Side-chain replacements in a nanobody against a Rhodobacterales metallopeptidase family protein

The target was a metallopeptidase family protein from Rhodobacterales, possibly a single domain of it: MRHDDAHFERIARETVEAFPPALLKAAREVSLRVAEWPTPEMMADLDIRDPRDLTGLYEGTPLPEKSFSDPAPWPDTVWLFRQPILAEWRERPGQSLDELIAHVTVHEFAHHFGWSDEEIGRIAPWWE

The starting binder was a 122-residue nanobody: QVQLQESGGGLVQAGGSLRLSCAASGTISSNDLMGWYRQAPGKEREFVATILPGVPPDYADSVKGRFTISRDNAKNTVYLQMNSLKPEDTAVYYCAVFLNPFNIDNDEFAYWGQGTQVTVSS

Backbone model:
């Protein structure tokens, strides 16, 4: 109940709404979804063998890569995977679940804005 | 580190135009948030415009329709085209780069130029 889909969605949406104005309008256009686990298709596409290794996923074309003549075929989506996130949280005594949800959310939205995993790592900790 | 150099300020009559430039050097990504801020005498620094690749530019209400921000990623240069200038636009204009666009209040990742004076006479 406390850690259900509604809680994950609430924390993730609060995280997006705290983005600076420059990013907020674009971020609000991204679909935000919570699922229990990544699908087998998502895992195969990413060559992931253990679903616990995938806490979140950005699906879409990053904004810098979008083209006027070749728009993305479907909406941009950020996925949060509840069970993988809970598994990571349980492995880290003293870590706030809400902070972990927020970190995964920012990470996946950074991909929407065109950031690589390496670039994201350069600004961690971005939580202050 | 990032270094920023503004240019293009000066004295102009009301109704006139100016184009500000800001050349950025150092460790800069094309995905970094760049922008313009201004500070009039006796006032706090205020937002003017920001630009991020793939995102529509953001403007303060007071400058919408008159100012246009643009960026040349090949030159790491951001521009501010200022049209229909008014005396209340008089300020020192600062270029900014934010390496962390998700938390622009963190000064560890925020870089500022020295500023360029814009003076709009009646």
């Amino acid at each position: 109940m406390r850690h259900d889909d509604a809680h994950f969605e609430r924390i993730a949406r609060e995280t997006v709404e705290a983005f600076p104005p420059a990013l907020l309008k674009a971020a609000r256009e991204v679909s935000l979804r919570v699922a229990e686990w990544p699908t087998p298709e998502m895992m195969a596409d990413l060559d992931i063998r253990d679903p616990r290794d995938l806490t979140g996923l950005y699906e879409g074309t990053p904004l810098p890569e979008k083209s006027f003549s070749d728009p993305a075929p479907w909406p941009d989506t950020v996925w949060l995977f509840r069970q993988p996130i809970l598994a990571e949280w349980r492995e880290r005594p003293g870590q706030s679940l809400d902070e972990l949800i927020a970190h995964v959310t920012v990470h996946e939205f950074a991909h929407h804005f065109g950031w690589s995993d390496e670039e994201i790592g350069r600004i961690a900790p971005w939580w202050e | 580190q990032v270094q920023l150099q503004e240019s293009g300020g000066g004295l102009v009559q009301a109704g006139g135009s100016l184009r500000l430039s800001c050349a950025a050097s150092g460790t800069i990504s094309s995905n970094d948030l760049m922008g313009w801020y201004r500070q009039a005498p006796g006032k706090e620094r205020e937002f003017v415009a920001t630009i991020l690749p793939g995102v529509p530019p953001d403007y303060a209400d007071s400058v919408k329709g008159r100012f246009t921000i643009s960026r040349d990623n090949a030159k790491n240069t951001v521009y501010l085209q200022m049209n229909s200038l008014k005396p209340e636009d008089t300020a020192v204009y600062y270029c900014a780069v934010f390496l962390n666009p998700f938390n622009i209040d963190n000064d560890e990742f925020a870089y500022w130029g020295q500023g360029t004076q814009v003076t709009v006479s009646s």

The site was largely hydrophobic, with target Leu23, Val106, Ala110, Phe113 and Ile123 on helices and Phe19, Pro20 and Trp115 in loops, while target Glu119 offered a polar partner. All three binder CDR loops touched it. Numbering runs sequentially along each chain and follows no antibody scheme.

Every structure and binding change here was computed, and none was measured. Each candidate was made from the best design so far, called the baseline, and compared with it.

The L52M+P101N candidate was predicted to bind far less tightly than the starting baseline. Binder Leu52 in CDR2 had rested against target Leu23 and Phe113, and binder Pro101 in CDR3 against target Leu23 and Trp115. The candidate could not be placed reliably. Trading a rigid proline for a polar asparagine may have loosened CDR3, but the two effects could not be separated.

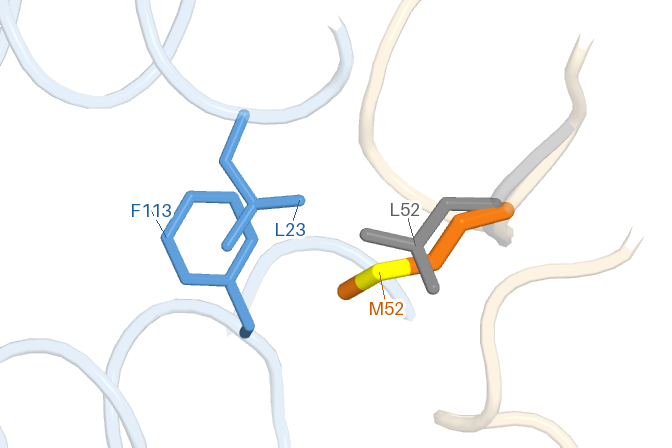
L52M laid onto the earlier pose beside target Leu23 and Phe113, with the old side chain gray, the new one orange and target residues blue. Throughout, dashed lines are the polar contacts of just the one model drawn; the discussion ignores those that don't recur across predictions.

When the binder took on L52Y+N106D, its modelled engagement was enhanced, and this became the baseline. Binder Tyr52 kept the contacts with target Leu23 and Phe113 and added a hydrogen bond to Trp115, which binder Phe102 now also touched. Binder Ser29 and Asn31 lost hydrogen bonds, and Val55 lost its packing. Tyrosine plausibly suited this spot by combining a ring with a hydroxyl, although a contribution from binder Asp106, which had no stable contact, could not be excluded.

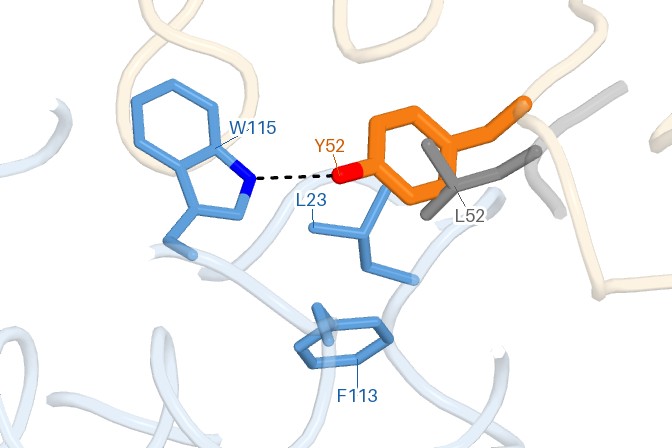
L52Y with target Leu23, Phe113 and Trp115.

After I104F, the binder showed a large loss in predicted affinity. Binder Ile104 in CDR3 had lain against target Pro20, and no dependable complex emerged with phenylalanine. Both are hydrophobic, so size or shape was the likelier problem.

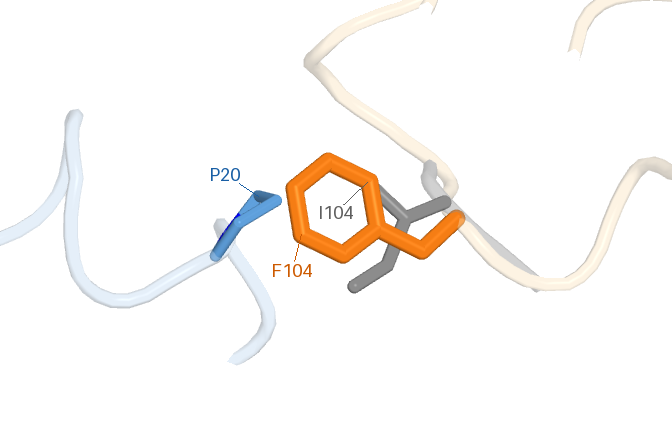
I104F beside target Pro20.

The computed binding verdict on D32N+L33M was an improvement, and both CDR1 replacements were carried forward. Binder Leu33 had only grazed target Ala22 and Leu23, whereas Met33 settled onto Pro20 and Leu23. Methionine's longer, flexible chain probably reached this nonpolar patch more easily, though it was never tested alone. Binder position 32 had no lasting contact in either form. Binder Asp58 and Pro101 gave up contacts with target Pro21 and Leu23, respectively.

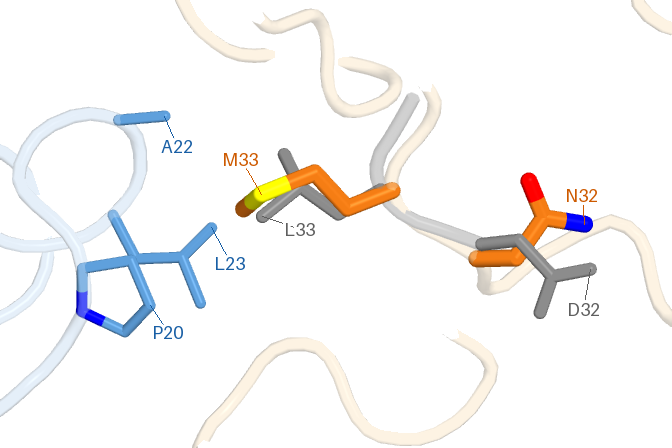
D32N+L33M with target Pro20, Ala22 and Leu23.

Taken alone, F109L was expected to bind less tightly than the baseline. Binder Phe109 in CDR3 had covered target Ile123, which the smaller leucine hardly reached, and binder Phe102 lost its contact there too. The ring apparently supplied useful reach.

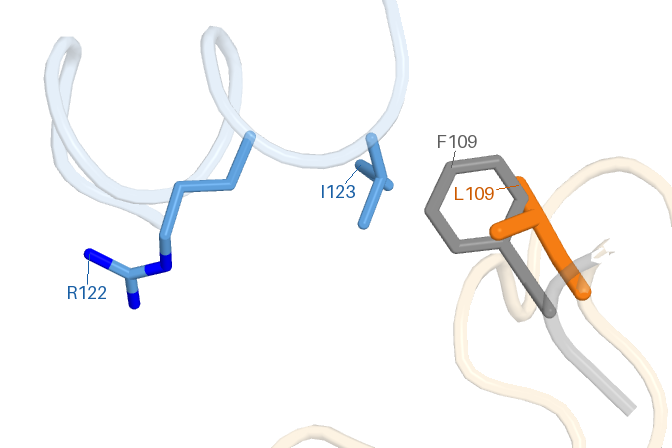
F109L near target Arg122 and Ile123.

With F102L+I104G in the binder, predicted engagement was severely impaired. Binder Phe102 had nestled among target Phe19, Leu23, Val106, Ala110, Phe113, Trp115 and Ile123, with binder Ile104 on target Pro20. No trustworthy pose remained. Leucine probably underfilled the pocket while glycine removed a side chain and made CDR3 floppier, but either could have dominated.

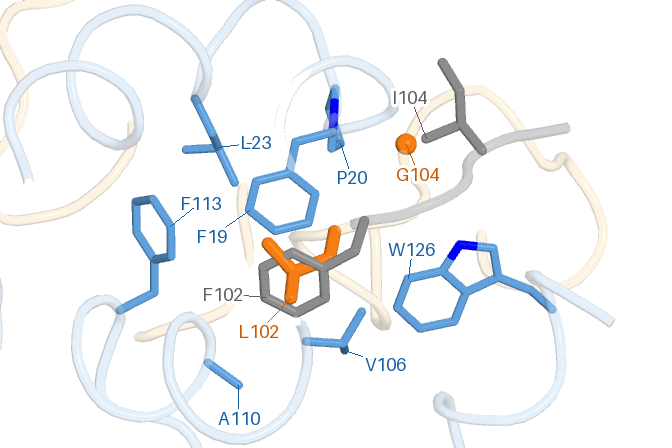
F102L+I104G with target Phe19, Pro20, Leu23, Val106, Ala110, Phe113 and Trp126.

After N31L+L99V, computed affinity fell below the baseline. Binder Asn31 in CDR1 had touched target Trp115 and hydrogen-bonded to Glu119. Leu31 lay against target Gly114 and Trp115, but its side chain could not form that bond, a plausible cost. Binder position 99 only skimmed the target either way. Binder Tyr52 gained a hydrogen bond to the target Phe113 backbone, while binder Met33 and Phe102 each lost some packing.

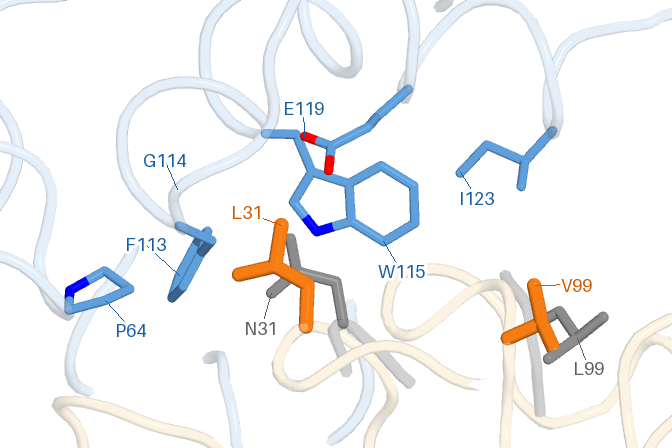
N31L+L99V with target Pro64, Phe113, Gly114, Trp115, Glu119 and Ile123.

For M33P, the verdict was much worse predicted binding. Binder Met33 had leaned on target Pro20 and Leu23, and proline held no consistent contact. Binder Tyr52 also lost its hydrogen bond to target Trp115, and binder Asn100 shifted from target Ile123 to Trp126. Proline's constrained backbone may therefore have disturbed the fit beyond CDR1.

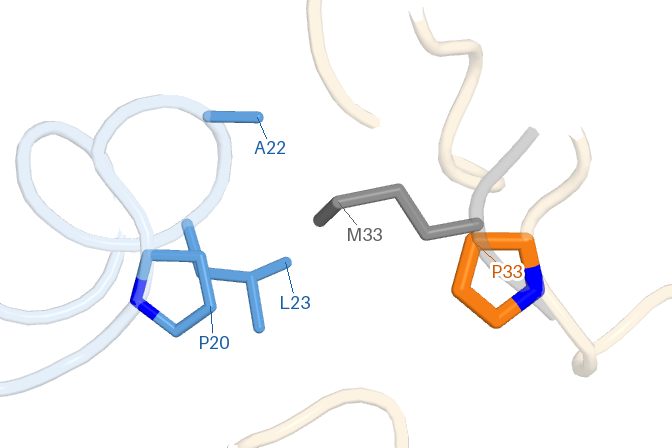
M33P with target Pro20, Ala22 and Leu23.

The Y52H+F109L candidate was modelled as binding far less tightly than the baseline, and had no reliable pose. Histidine is smaller and more polar than tyrosine, and may have failed to span target Leu23, Phe113 and Trp115. F109L alone had weakened the contact with target Ile123 at a smaller cost, suggesting that histidine added to the damage.

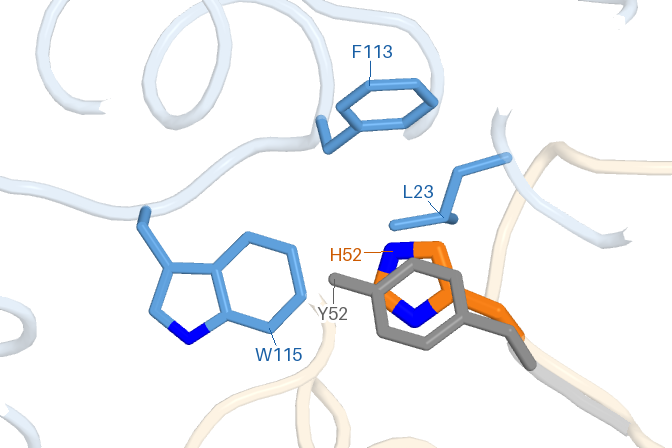
Y52H with target Leu23, Phe113 and Trp115.

Once the binder took on G54Y, its predicted engagement was enhanced, making this the new baseline. Binder Gly54 in CDR2 had made no stable contact, whereas Tyr54 reached target Leu63 and Pro64. Aromatic rings sit well against leucine and proline, and this one seemingly widened the interface while leaving the other contacts intact.

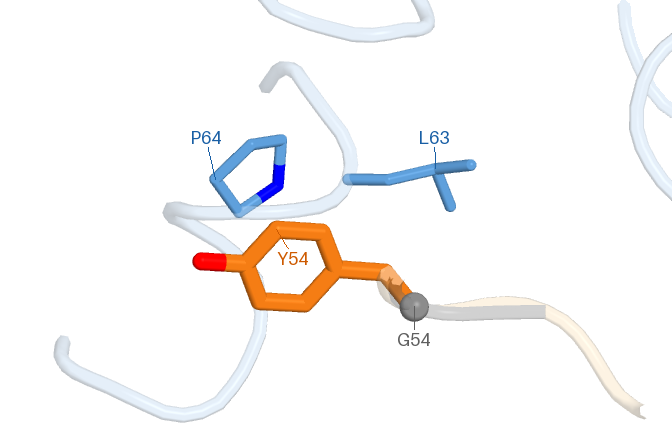
G54Y beside target Leu63 and Pro64.

After N31W+D58I, the binder showed a loss in expected affinity. Binder Trp31 kept the contact with target Trp115 and the hydrogen bond to Glu119, and added Pro64 and Gly114. In CDR2, binder Ile58 touched target Pro21 and Ala22, where aspartate had touched only Ala22. The added contacts did not explain the loss.

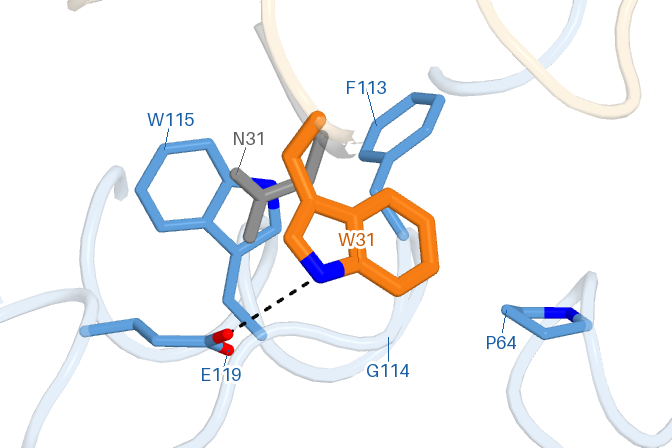
N31W with target Pro64, Phe113, Gly114, Trp115 and Glu119.

The modelled verdict on Y54G+D58Y was that binding worsened greatly. Back at glycine, binder position 54 lost target Pro64 and only brushed Leu63. Binder Tyr58 added target Pro21 to the existing Ala22 contact, but binder Met33 came off target Pro20. Undoing the favorable Tyr54 probably accounted for part of the drop, and a tyrosine at 58 did not compensate.

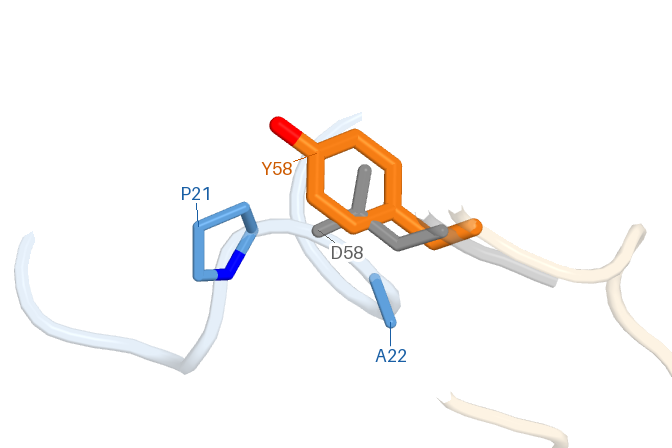
D58Y beside target Pro21 and Ala22.

The P101L+I104F candidate was predicted to hold the target much less tightly than the baseline. Binder Leu101 touched target Leu23 and Phe113 as well as proline's partner Trp115, and binder Phe104 stayed on target Pro20. However, binder Tyr52 lost target Leu23 and its bond to Trp115, bonding instead to the Phe113 backbone. Leucine may have crowded the tyrosine, although I104F had already fared badly alone.

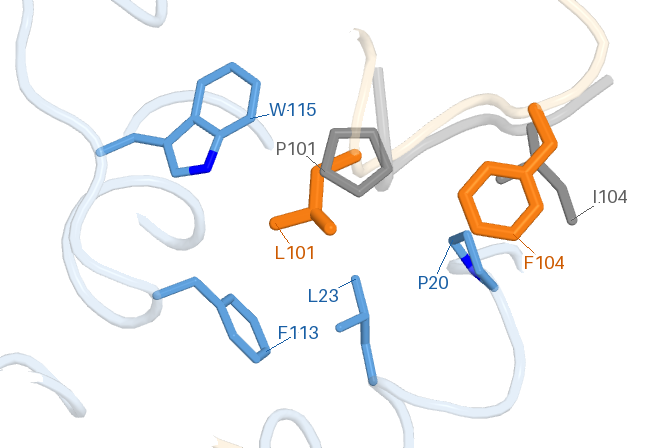
P101L+I104F with target Pro20, Leu23, Phe113 and Trp115.

When the binder carried Y52G, computed engagement was heavily impaired. Glycine retained neither the packing against target Leu23 and Phe113 nor the hydrogen bond to Trp115, and binder Met33 lost target Pro20. Binder Val55 picked up target Phe113 but apparently could not stand in for the ring.

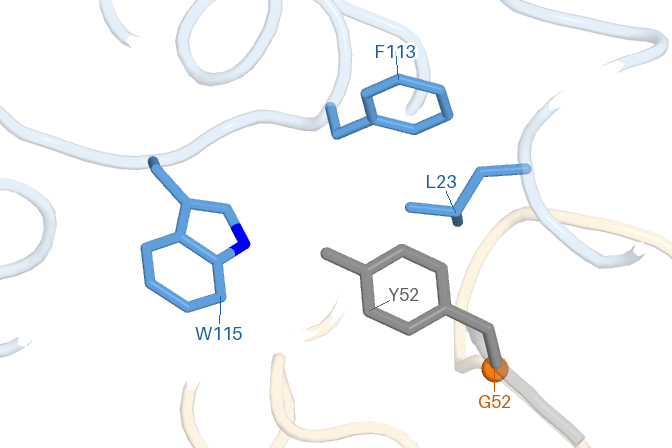
Y52G with target Leu23, Phe113 and Trp115.

After Y52R+V55A, predicted affinity dropped far below the baseline, and the binder could not be positioned with confidence. Arginine presumably brought an unwelcome charge to target Leu23 and Phe113, where the tyrosine ring had sat. Binder Val55 had made only glancing contacts, so it was the less likely cause, though not ruled out.

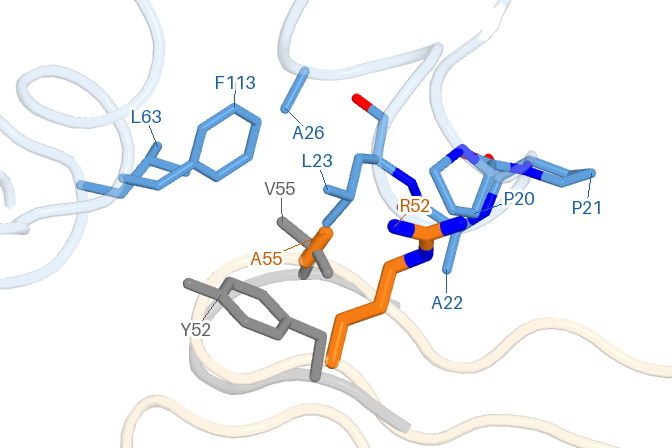
Y52R+V55A laid onto the earlier pose, with target residues including Ala22, Leu23, Ala26, Leu63 and Phe113.

For N31R+P101L, the computed verdict was far worse binding. Binder Arg31 turned asparagine's hydrogen bond with target Glu119 into a salt bridge and added a backbone hydrogen bond to Trp115, while binder Leu101 again spread onto target Leu23 and Phe113. Yet binder Tyr52 again traded its bond to target Trp115 for the Phe113 backbone, and binder Phe102 and Phe109 lost target Trp115 and Ile123, respectively. Disturbing the center plausibly outweighed the new charge pair.

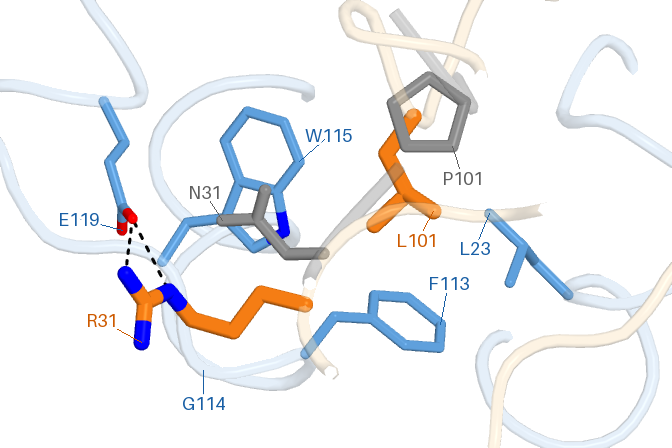
N31R+P101L with target Leu23, Phe113, Gly114, Trp115 and Glu119.

The D58F+P101F candidate was expected to bind far less tightly than the baseline. Binder Phe58 extended from target Ala22 to Pro21, and binder Phe101 from target Trp115 to Leu23 and Phe113. Binder Tyr52 made the same hydrogen-bond switch, binder Asn31 exchanged target Glu119 for the Gly114 backbone, and binder Phe102 lost target Leu23. Bulk at 101 again seemed to compete with its neighbors.

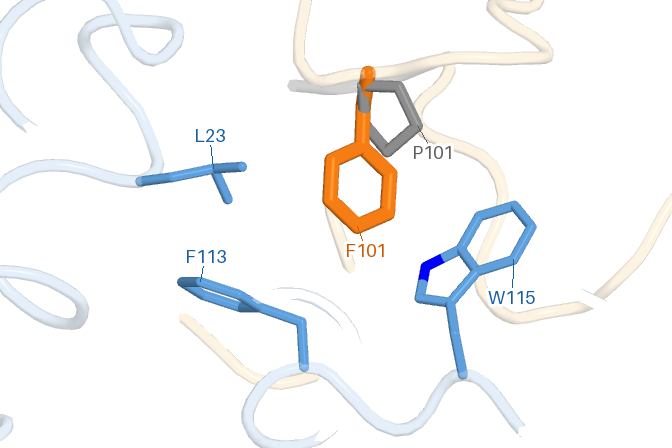
P101F with target Leu23, Phe113 and Trp115.

The best design overall combined D32N+L33M+L52Y+G54Y+N106D. It had a confidently modelled interface and was predicted to bind far better than the start: QVQLQESGGGLVQAGGSLRLSCAASGTISSNNMMGWYRQAPGKEREFVATIYPYVPPDYADSVKGRFTISRDNAKNTVYLQMNSLKPEDTAVYYCAVFLNPFNIDDDEFAYWGQGTQVTVSS

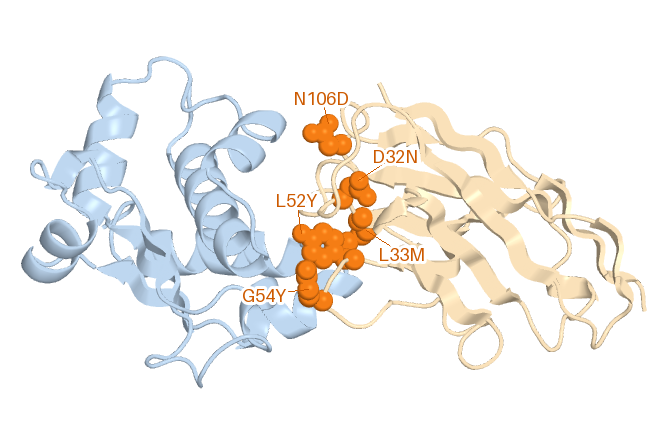
The whole final complex, with the target pale blue, the binder pale orange and side chains that differ from the start as orange spheres.

The predictions favored a binder with Phe102 in the target's hydrophobic pocket and Tyr52 lying on target Leu23 and Phe113 while hydrogen-bonding to Trp115. Around that center, they favored a flexible methionine at binder position 33 for target Pro20 and Leu23, a tyrosine at 54 for target Leu63 and Pro64, a compact isoleucine at 104 for target Pro20, and a phenylalanine at 109 for target Ile123. Binder Pro101 and the polar Asn31, which paired with target Glu119, looked worth keeping, although their replacements were tested only in pairs.

The predictions argued against shrinking those aromatic residues, putting a charge at binder position 52 or a proline at 33, and enlarging 104. Pairs that added hydrophobic bulk at 58 or 101 also lost despite touching more of the target, so a new contact was best judged alongside what happened to the existing ones.